Scientist: The surface this minibinder covers is mostly a stretch of beta strands, bordered by loops and a little helix, on an archaeal RNA-binding protein.

The target's sequence is: MGLHSATWRIHASGVDDLSLLEESLRWLAGNGCELTMDKGKSWHGSPQTIMQARVSKKKAAGESLARLGEAALASLIKEGIAKRIDAEKVMHVRVELSKLVQGEIRLAADGHTGATAKGQFKIEVYPGSEPADVMGDTIRSILGIE

The starting binder's sequence is: SAEDDLKDLMVQAERAIAEVRKSKLSPQNKIIALFEFEASFKKQLIALRKKYNLSDDIFSEYMFRIELLFDNAIDDVDREQ

A model of the two together, with the target as the first chain:
């Protein structure tokens, strides 16, 4: 599958609709994810929640990536994947949270200031391959294109 | 200059991370502070885009650098608990 794992993270303020956010995150990450919630406070004392879904199985990580859908995946290929990959071979994506809770995937534009779900996909890179090539092949395989 | 202000922005982001990391906040509150700082630095970058009419390539590059810097810091705090 080309992926080791995936992680999705949400930073939520307040306590309302946590079950809606949880439902959305489980849908995005997949049924087999390990979901955690950690509560804390902002610098000013306001309640905050950190919600994380960890996907440790390779097939499930690929299914989470596929959940982004055809339009989002095609957009990632078109813009070039390499710029989203860090030195640790992780591809970073963000989706708009307001759309996610409505069941829609919308990649967050660079100027987006609203809340997001942050995705990280750890790439399975073998000797002699490049992370961007592996991720590109994985996405093209999901899309059924070459 | 645009270059000087962009460099300064990145230096200040690194300083904010260091300040959070050395604080006595709980790991959860450190992660929350890092999210809040990230949002603040993104707003500052958006302001610089307008001030200097930054190209899309430069704006995208620095946006990713900010996001990565804070994501790495958050991951470090998460890993250490």
């Amino acid at each position: 599958m080309g992926l080791h794992s995936a992680t999705w993270r949400i930073h939520a303020s307040g306590v309302d609709d946590l079950s809606l956010l949880e439902e959305s995150l489980r849908w995005l990450a997949g049924n087999g994810c390990e979901l955690t919630m950690d509560k804390g406070k902002s610098w000013h004392g306001s309640p905050q929640t950190i919600m994380q879904a960890r996907v440790s199985k390779k097939k499930a990580a690929g299914e989470s990536l596929a959940r982004l859908g055809e339009a989002a995946l095609a957009s990632l290929i078109k813009e070039g994947i390499a710029k989203r990959i860090d030195a640790e071979k992780v591809m970073h994506v963000r989706v708009e949270l307001s759309k996610l809770v409505q069941g829609e995937i919308r990649l967050a534009a660079d100027g987006h200031t609203g809340a997001t779900a942050k995705g990280q996909f750890k790439i399975e890179v073998y000797p002699g391959s490049e992370p961007a090539d592996v991720m590109g092949d994985t996405i093209r395989s999901i899309l059924g294109i070459e | 200059s645009a270059e000087d202000d962009l460099k300064d922005l990145m230096v200040q982001a690194e300083r904010a991370i260091a300040e959070v990391r050395k604080s006595k906040l709980s790991p959860q509150n450190k992660i929350i502070a890092l999210f809040e700082f990230e949002a603040s630095f993104k707003k500052q970058l958006i302001a610089l885009r307008k001030k200097y009419n930054l190209s899309d390539d430069i704006f995208s590059e620095y946006m990713f650098r900010i996001e990565l810097l804070f994501d790495n810091a958050i991951d470090d705090v998460d890993r250490e608990q």

How do they meet?

Colleague: Every structure and binding outcome here is a computer prediction, with nothing measured. The binder's second helix lays Ile31, Ile32 and Phe35 on the strands. Its third helix brings Phe64 and Leu68 to the target's His92, and acidic side chains to the target's Arg9, Arg54, Arg94 and Lys118.

Scientist: Is a binder mutant with Ser60 to Lys and Asp71 to Tyr likely to gain or lose affinity?

Colleague: It is predicted to lose a great deal. In the third helix, Ser60 hydrogen-bonds to the target's Asp110, while Asp71 hydrogen-bonds to the target's His92 and forms a salt bridge with its Lys118. The mutant cannot be placed reliably, so its contacts are unknown, but removing an acid from a basic patch is a plausible cost.

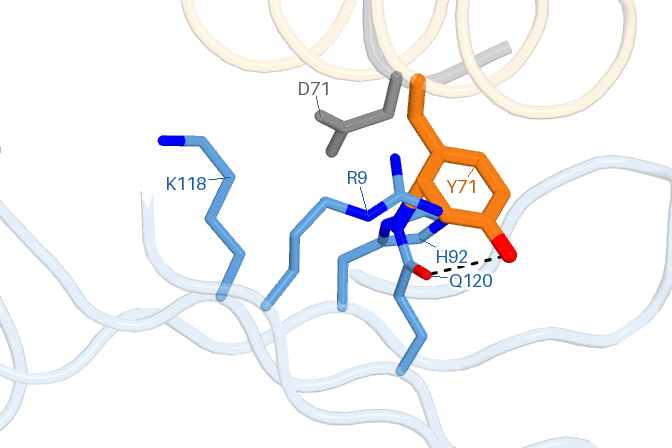
Asp71 to Tyr, with the old side chain gray, the new one orange, and the target's Arg9, His92, Lys118 and Gln120 blue. Each close-up shows one of several predicted models, with close polar atoms joined by dashes; some don't hold up in repeat predictions, and the text doesn't count them.

Scientist: True or false: Glu67 to Asp with Ile74 to Leu would boost affinity.

Colleague: False; predicted affinity falls steeply. These third-helix residues both meet target arginines, Glu67 forming a salt bridge with Arg94 and Ile74 resting against Arg9. No trustworthy arrangement emerges for the mutant. The shorter acid may not reach, or leucine's different branching may fit poorly.

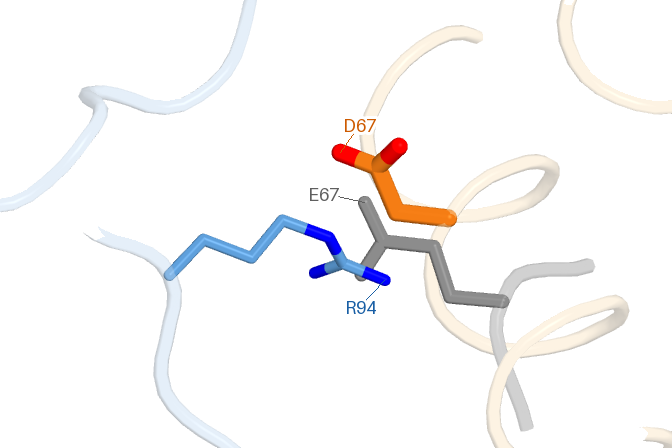
Glu67 to Asp beside the target's Arg94.

Scientist: How does binding shift, if at all, with Glu36 to Ile and Phe64 to Tyr?

Colleague: It shifts downward in the prediction. In the second helix, Glu36 lies against the target's Ser42 and hydrogen-bonds to the backbone of its Trp43. Isoleucine keeps the first contact but cannot make that bond. Phe64 sits against the target's Lys83, Arg84 and His92, whereas tyrosine keeps only Lys83, adding a bond to its backbone. Either swap could be responsible.

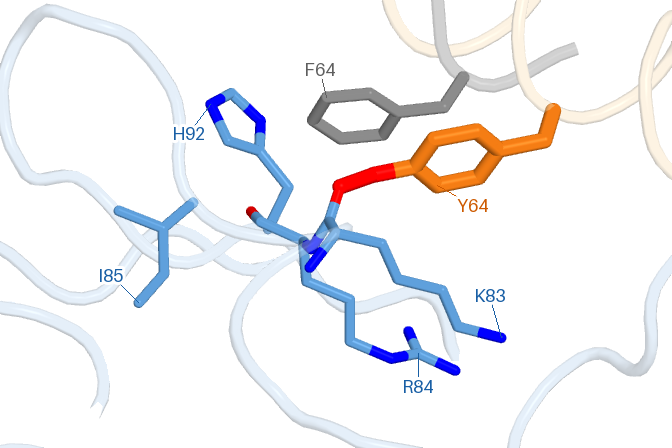
Phe64 to Tyr among the target's Lys83, Arg84, Ile85 and His92.

Scientist: Assess Ile31 to Leu with Glu36 to Gln: gain or loss?

Colleague: A loss is expected. Leucine at 31 trades the target's hydrophobic Ile50 for its charged Asp38, seemingly a poorer partner. Glutamine at 36 loses the backbone bond and only grazes the target's Ser42, Trp43 and their neighbours, despite being about the size of glutamate.

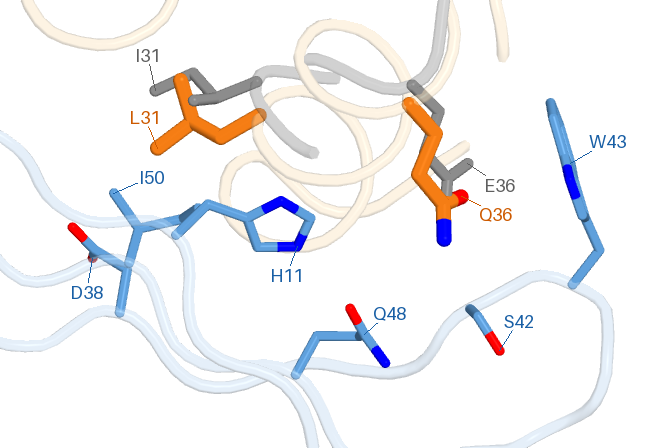
Glu36 to Gln and Ile31 to Leu near the target's Asp38, Ser42, Trp43 and Ile50.

Scientist: True or false: Glu36 to Asp with Ser60 to Glu would raise affinity.

Colleague: False; computed affinity goes down. Aspartate at 36 appears too short to bond to the target's Trp43 backbone. Glutamate at 60 gains a salt bridge with the target's Lys83, but puts negative charge beside its Asp110, where serine offers a hydrogen bond. Repulsion may offset the new attraction.

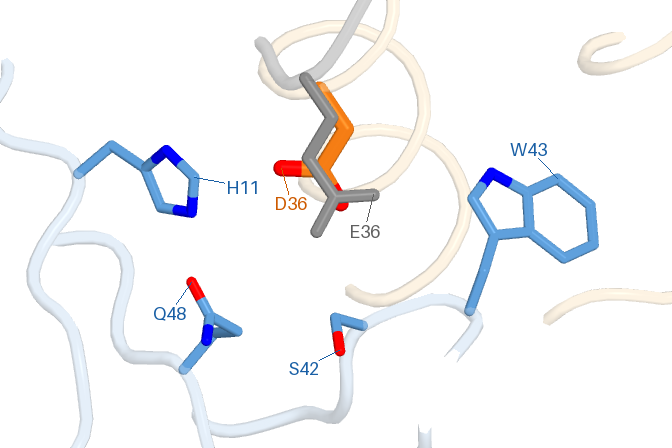
Glu36 to Asp with the target's His11, Ser42, Trp43 and Gln48.

Scientist: Can you tell me how binding moves with Leu25 to Arg and Ile31 to Leu?

Colleague: Modelled binding drops sharply. Leu25, in a binder loop, has no lasting contact, and arginine there reaches the target's Trp43, as do the binder's Ala33 and Phe37. Meanwhile position 31 nearly loses the target's Ile50. Leucine again seems to fit that spot less well than isoleucine, though the contacts don't explain so large a drop.

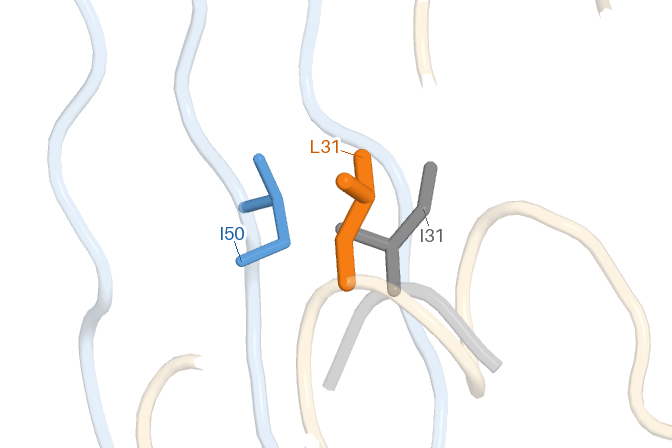
Ile31 to Leu beside the target's Ile50.

Scientist: Would a mutant with Lys43 to Asp and Glu67 to Trp gain or lose affinity?

Colleague: It is predicted to gain, and it replaces the start as the best design so far. Position 43, in the second helix, has no steady partner before or after. Tryptophan at 67 gives up the salt bridge but spreads across the target's His92, Val93 and Arg94, while the binder's Lys42 and Ile46 pick up the target's Thr113. The broad ring probably helps, although an indirect effect of Asp43 cannot be excluded.

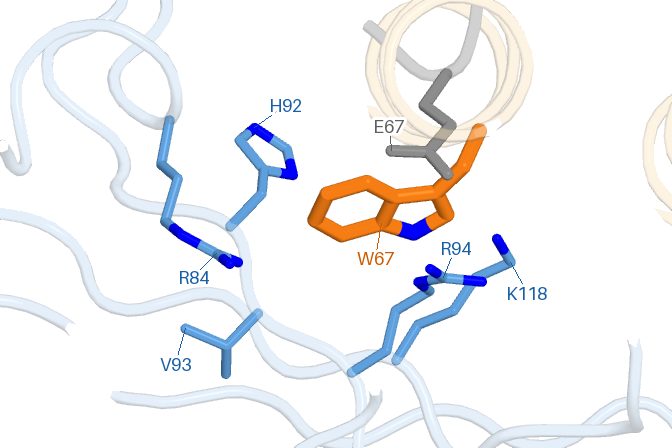
Glu67 to Trp with the target's Arg84, His92, Val93, Arg94 and Lys118.

Scientist: True or false: adding Lys42 to Tyr and Leu68 to Glu to that design would boost affinity.

Colleague: False; expected affinity declines. In the second helix, Lys42 engages the target's loop at Thr113 and Gly114, and tyrosine bonds instead to the backbone of its Gly111 and His112. Position 68 leaves the target's His92 for its Asp86, setting acid against acid, which is probably unfavorable.

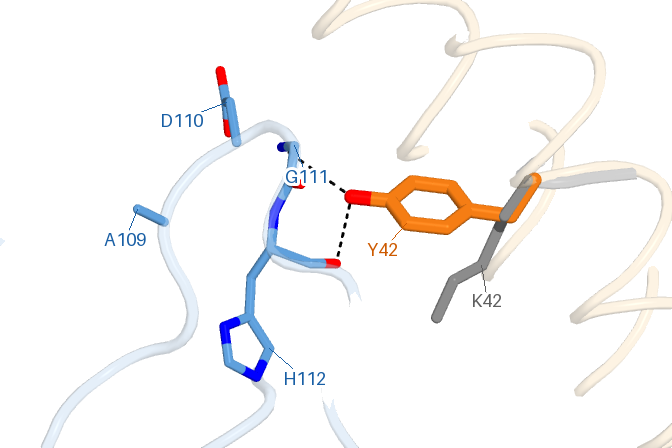
Lys42 to Tyr by the target's Asp110, Gly111 and His112, with the old binder laid onto the new pose.

Scientist: What shift, if any, comes with Phe64 to Trp and Arg79 to Trp?

Colleague: A large downward shift in predicted binding. Tryptophan at 64 retains the target's Lys83 and Arg84, touches its His92 and hydrogen-bonds to its Asp110. Late in the third helix, position 79 loses the target's Glu88 and merely brushes its Asp38. The binder's Lys42 also leaves the target's Thr113 and Gly114, so the added bulk may reseat the binder.

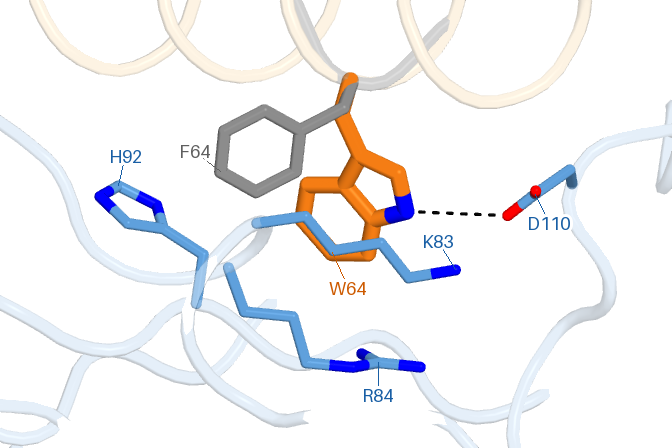
Phe64 to Trp among the target's Lys83, Arg84, His92 and Asp110, with the old binder overlaid on the new pose.

Scientist: Assess whether Leu68 to Phe with Leu69 to Ala gains or loses affinity.

Colleague: A gain is predicted, and both swaps join the best design so far. Where leucine at 68 touches only the target's His92, phenylalanine also covers its Arg84 and Asp86. The binder's Trp67 gains a hydrogen bond to the target's Asp110 backbone. Position 69 makes no steady contact either way, so wider aromatic packing is the likelier explanation, though the swaps aren't separated.

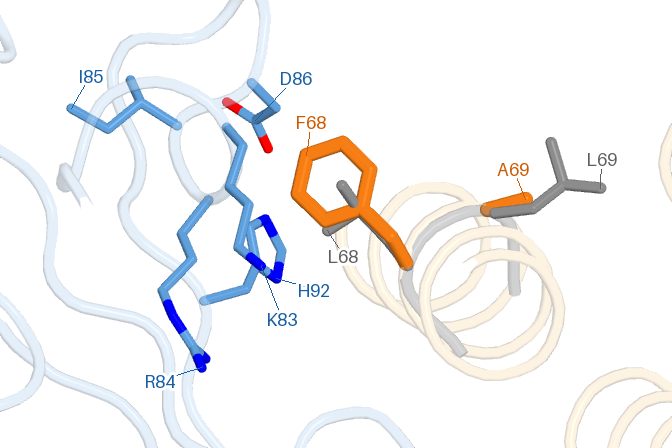
Leu68 to Phe and Leu69 to Ala with the target's Arg84, Asp86 and His92.

Scientist: True or false: Ile46 to His with Asp71 to Lys would strengthen binding.

Colleague: False; computed binding is far weaker, and the mutant's placement is uncertain. Ile46, in the second helix, rests on the target's Thr113, and Asp71 pairs with its Lys118. Lysine at 71 would turn that attraction into repulsion. Both mutants lacking Asp71 fare badly, suggesting the acid matters, but each carries another swap.

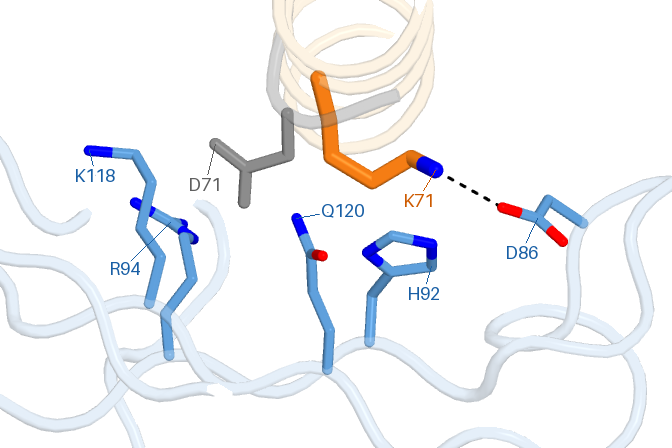
Asp71 to Lys near the target's His92, Arg94 and Lys118.

Scientist: Could you say how binding shifts with Gln28 to Ile and Asn72 to Lys?

Colleague: It shifts upward in the prediction, making this the best design so far. Early in the second helix, isoleucine at 28 keeps glutamine's contact with the target's Asp38 and adds its Ile50, plausibly extending the hydrophobic patch. In the third helix, Lys72 touches the target's Asp86 as asparagine does. Their opposite charges may help, although no salt bridge appears.

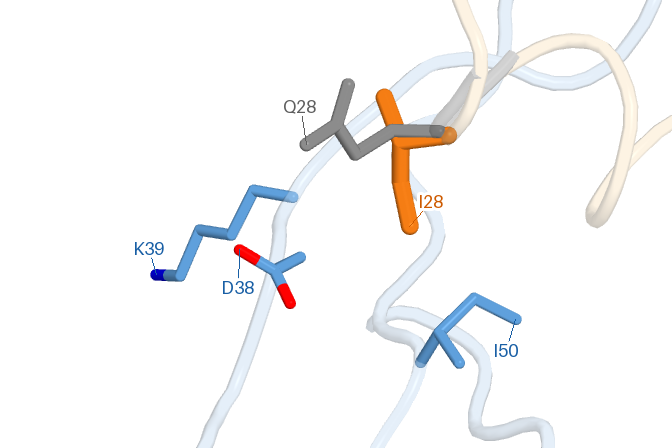
Gln28 to Ile with the target's Asp38, Lys39 and Ile50.

Scientist: Is Lys42 to Asn with Asp78 to Asn likely to gain or lose affinity?

Colleague: Likely neither; predicted affinity holds, and the swaps aren't kept. Position 42 moves its hydrogen bond from the backbone of the target's Thr113 to that of its His112. In the third helix, position 78 exchanges salt bridges with the target's Arg9 and Arg54 for a hydrogen bond to its Gln52. These polar contacts seem replaceable, at least together.

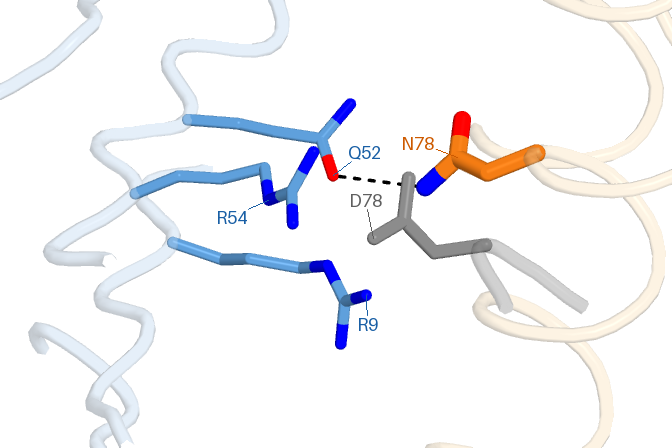
Asp78 to Asn with the target's Arg9, Gln52 and Arg54.

Scientist: True or false: Phe35 to Asp with Phe64 to Tyr would improve affinity.

Colleague: False; modelled affinity stays about level, so the best design so far stands. Phe35 lies against the target's His11, Ile50 and Lys118. Aspartate instead forms salt bridges with the target's Arg9 and Lys118 and hydrogen-bonds to its His11, perhaps repaying the lost packing. Tyrosine at 64 keeps the target's Lys83 and Arg84, hydrogen-bonding to the latter.

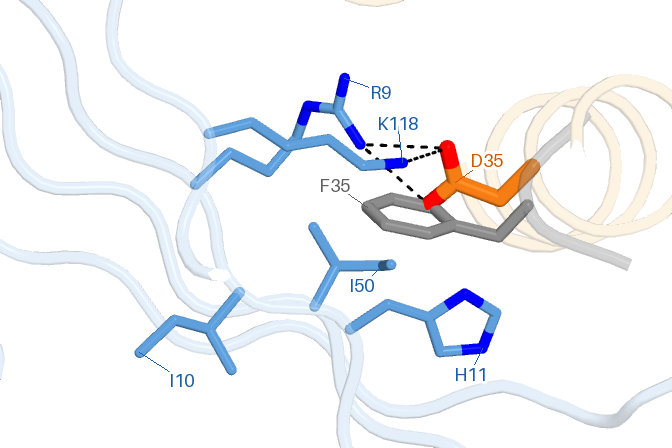
Phe35 to Asp among the target's Arg9, His11, Ile50 and Lys118.

Scientist: How does binding change, if at all, with Trp67 to Met and Phe68 to Leu?

Colleague: It is predicted to fall a long way. Methionine at 67 keeps the target's Arg94 but loses its His92 and the bond to its Asp110 backbone. Leucine at 68 keeps the target's His92 but loses its Arg84, Ile85 and Asp86. Hydrophobic character alone seems insufficient without the rings' breadth.

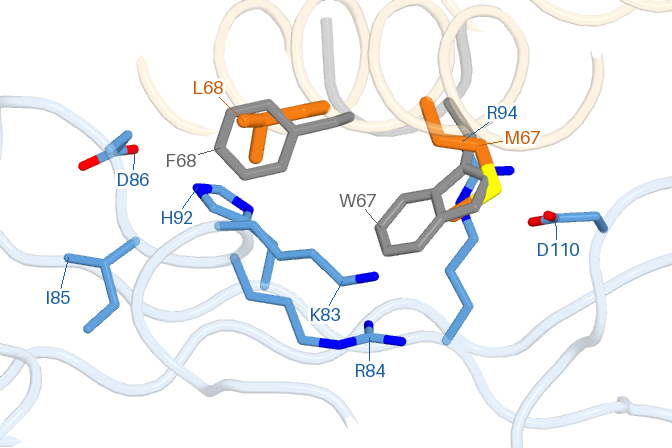
Phe68 to Leu and Trp67 to Met with the target's Arg84, Asp86, His92, Arg94 and Asp110.

Scientist: Assess Phe64 to Asn with Phe68 to Glu: gain or loss?

Colleague: A heavy loss is expected. Asparagine at 64 hydrogen-bonds to the target's Asp110 but gives up its Lys83 and Arg84, and glutamate at 68 finds no stable partner. The binder's unchanged Trp67 also loses the target's His92 and the backbone bond, suggesting that these rings support one another.

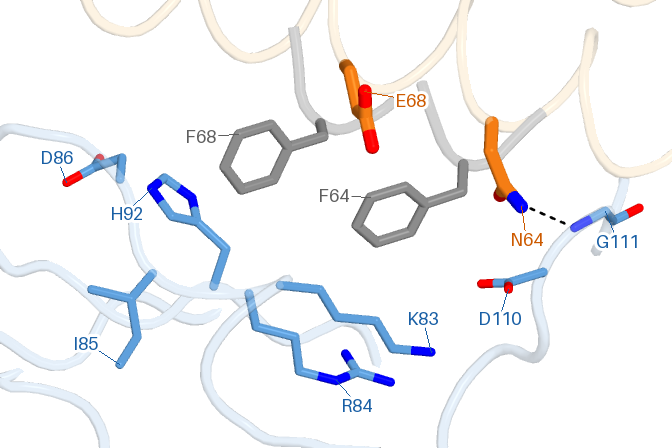
Phe68 to Glu and Phe64 to Asn with the target's Lys83, Arg84, Asp86, His92 and Asp110.

Scientist: Which design comes out best overall?

Colleague: The one carrying Gln28 to Ile, Lys43 to Asp, Glu67 to Trp, Leu68 to Phe, Leu69 to Ala and Asn72 to Lys. It is predicted to bind far better than the start, with a confidently modelled interface.

Its sequence is: SAEDDLKDLMVQAERAIAEVRKSKLSPINKIIALFEFEASFKDQLIALRKKYNLSDDIFSEYMFRIWFAFDKAIDDVDREQ

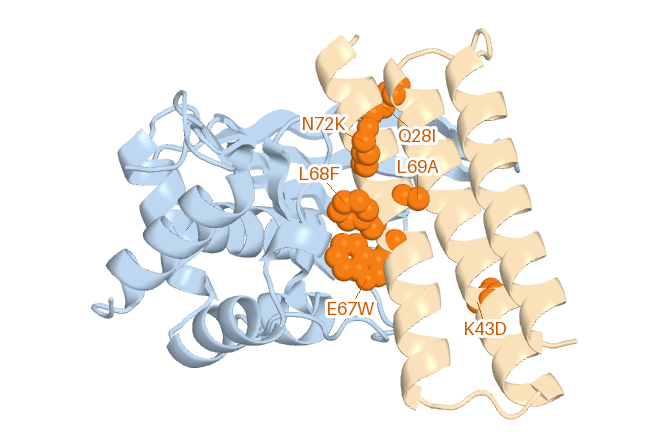
The whole final complex, with the target pale blue, the binder pale orange and side chains that differ from the start as orange spheres.

Scientist: So what does this target want from a binder?

Colleague: The predictions favor an aromatic cluster of Phe64, Trp67 and Phe68, lying over the target's Lys83 to Asp86, His92 and Arg94. They also favor isoleucines at 28, 31 and 32 around the target's Ile50, Glu36 reaching the target's Trp43 backbone, and Asp71 facing its Arg94 and Lys118. Binder positions 35, 42 and 78 appear more flexible when replacements find polar partners, and tyrosine at 64 can be tolerated.

They disfavor mutants that shrink the aromatic cluster, put an acid at 68 or beside the target's Asp110, or replace Glu36 or Asp71. Extra bulk is no guarantee, as tryptophans at 64 and 79 show, and even leucine at 31 deserves caution. Since the swaps all come in pairs, each single-position preference remains an inference.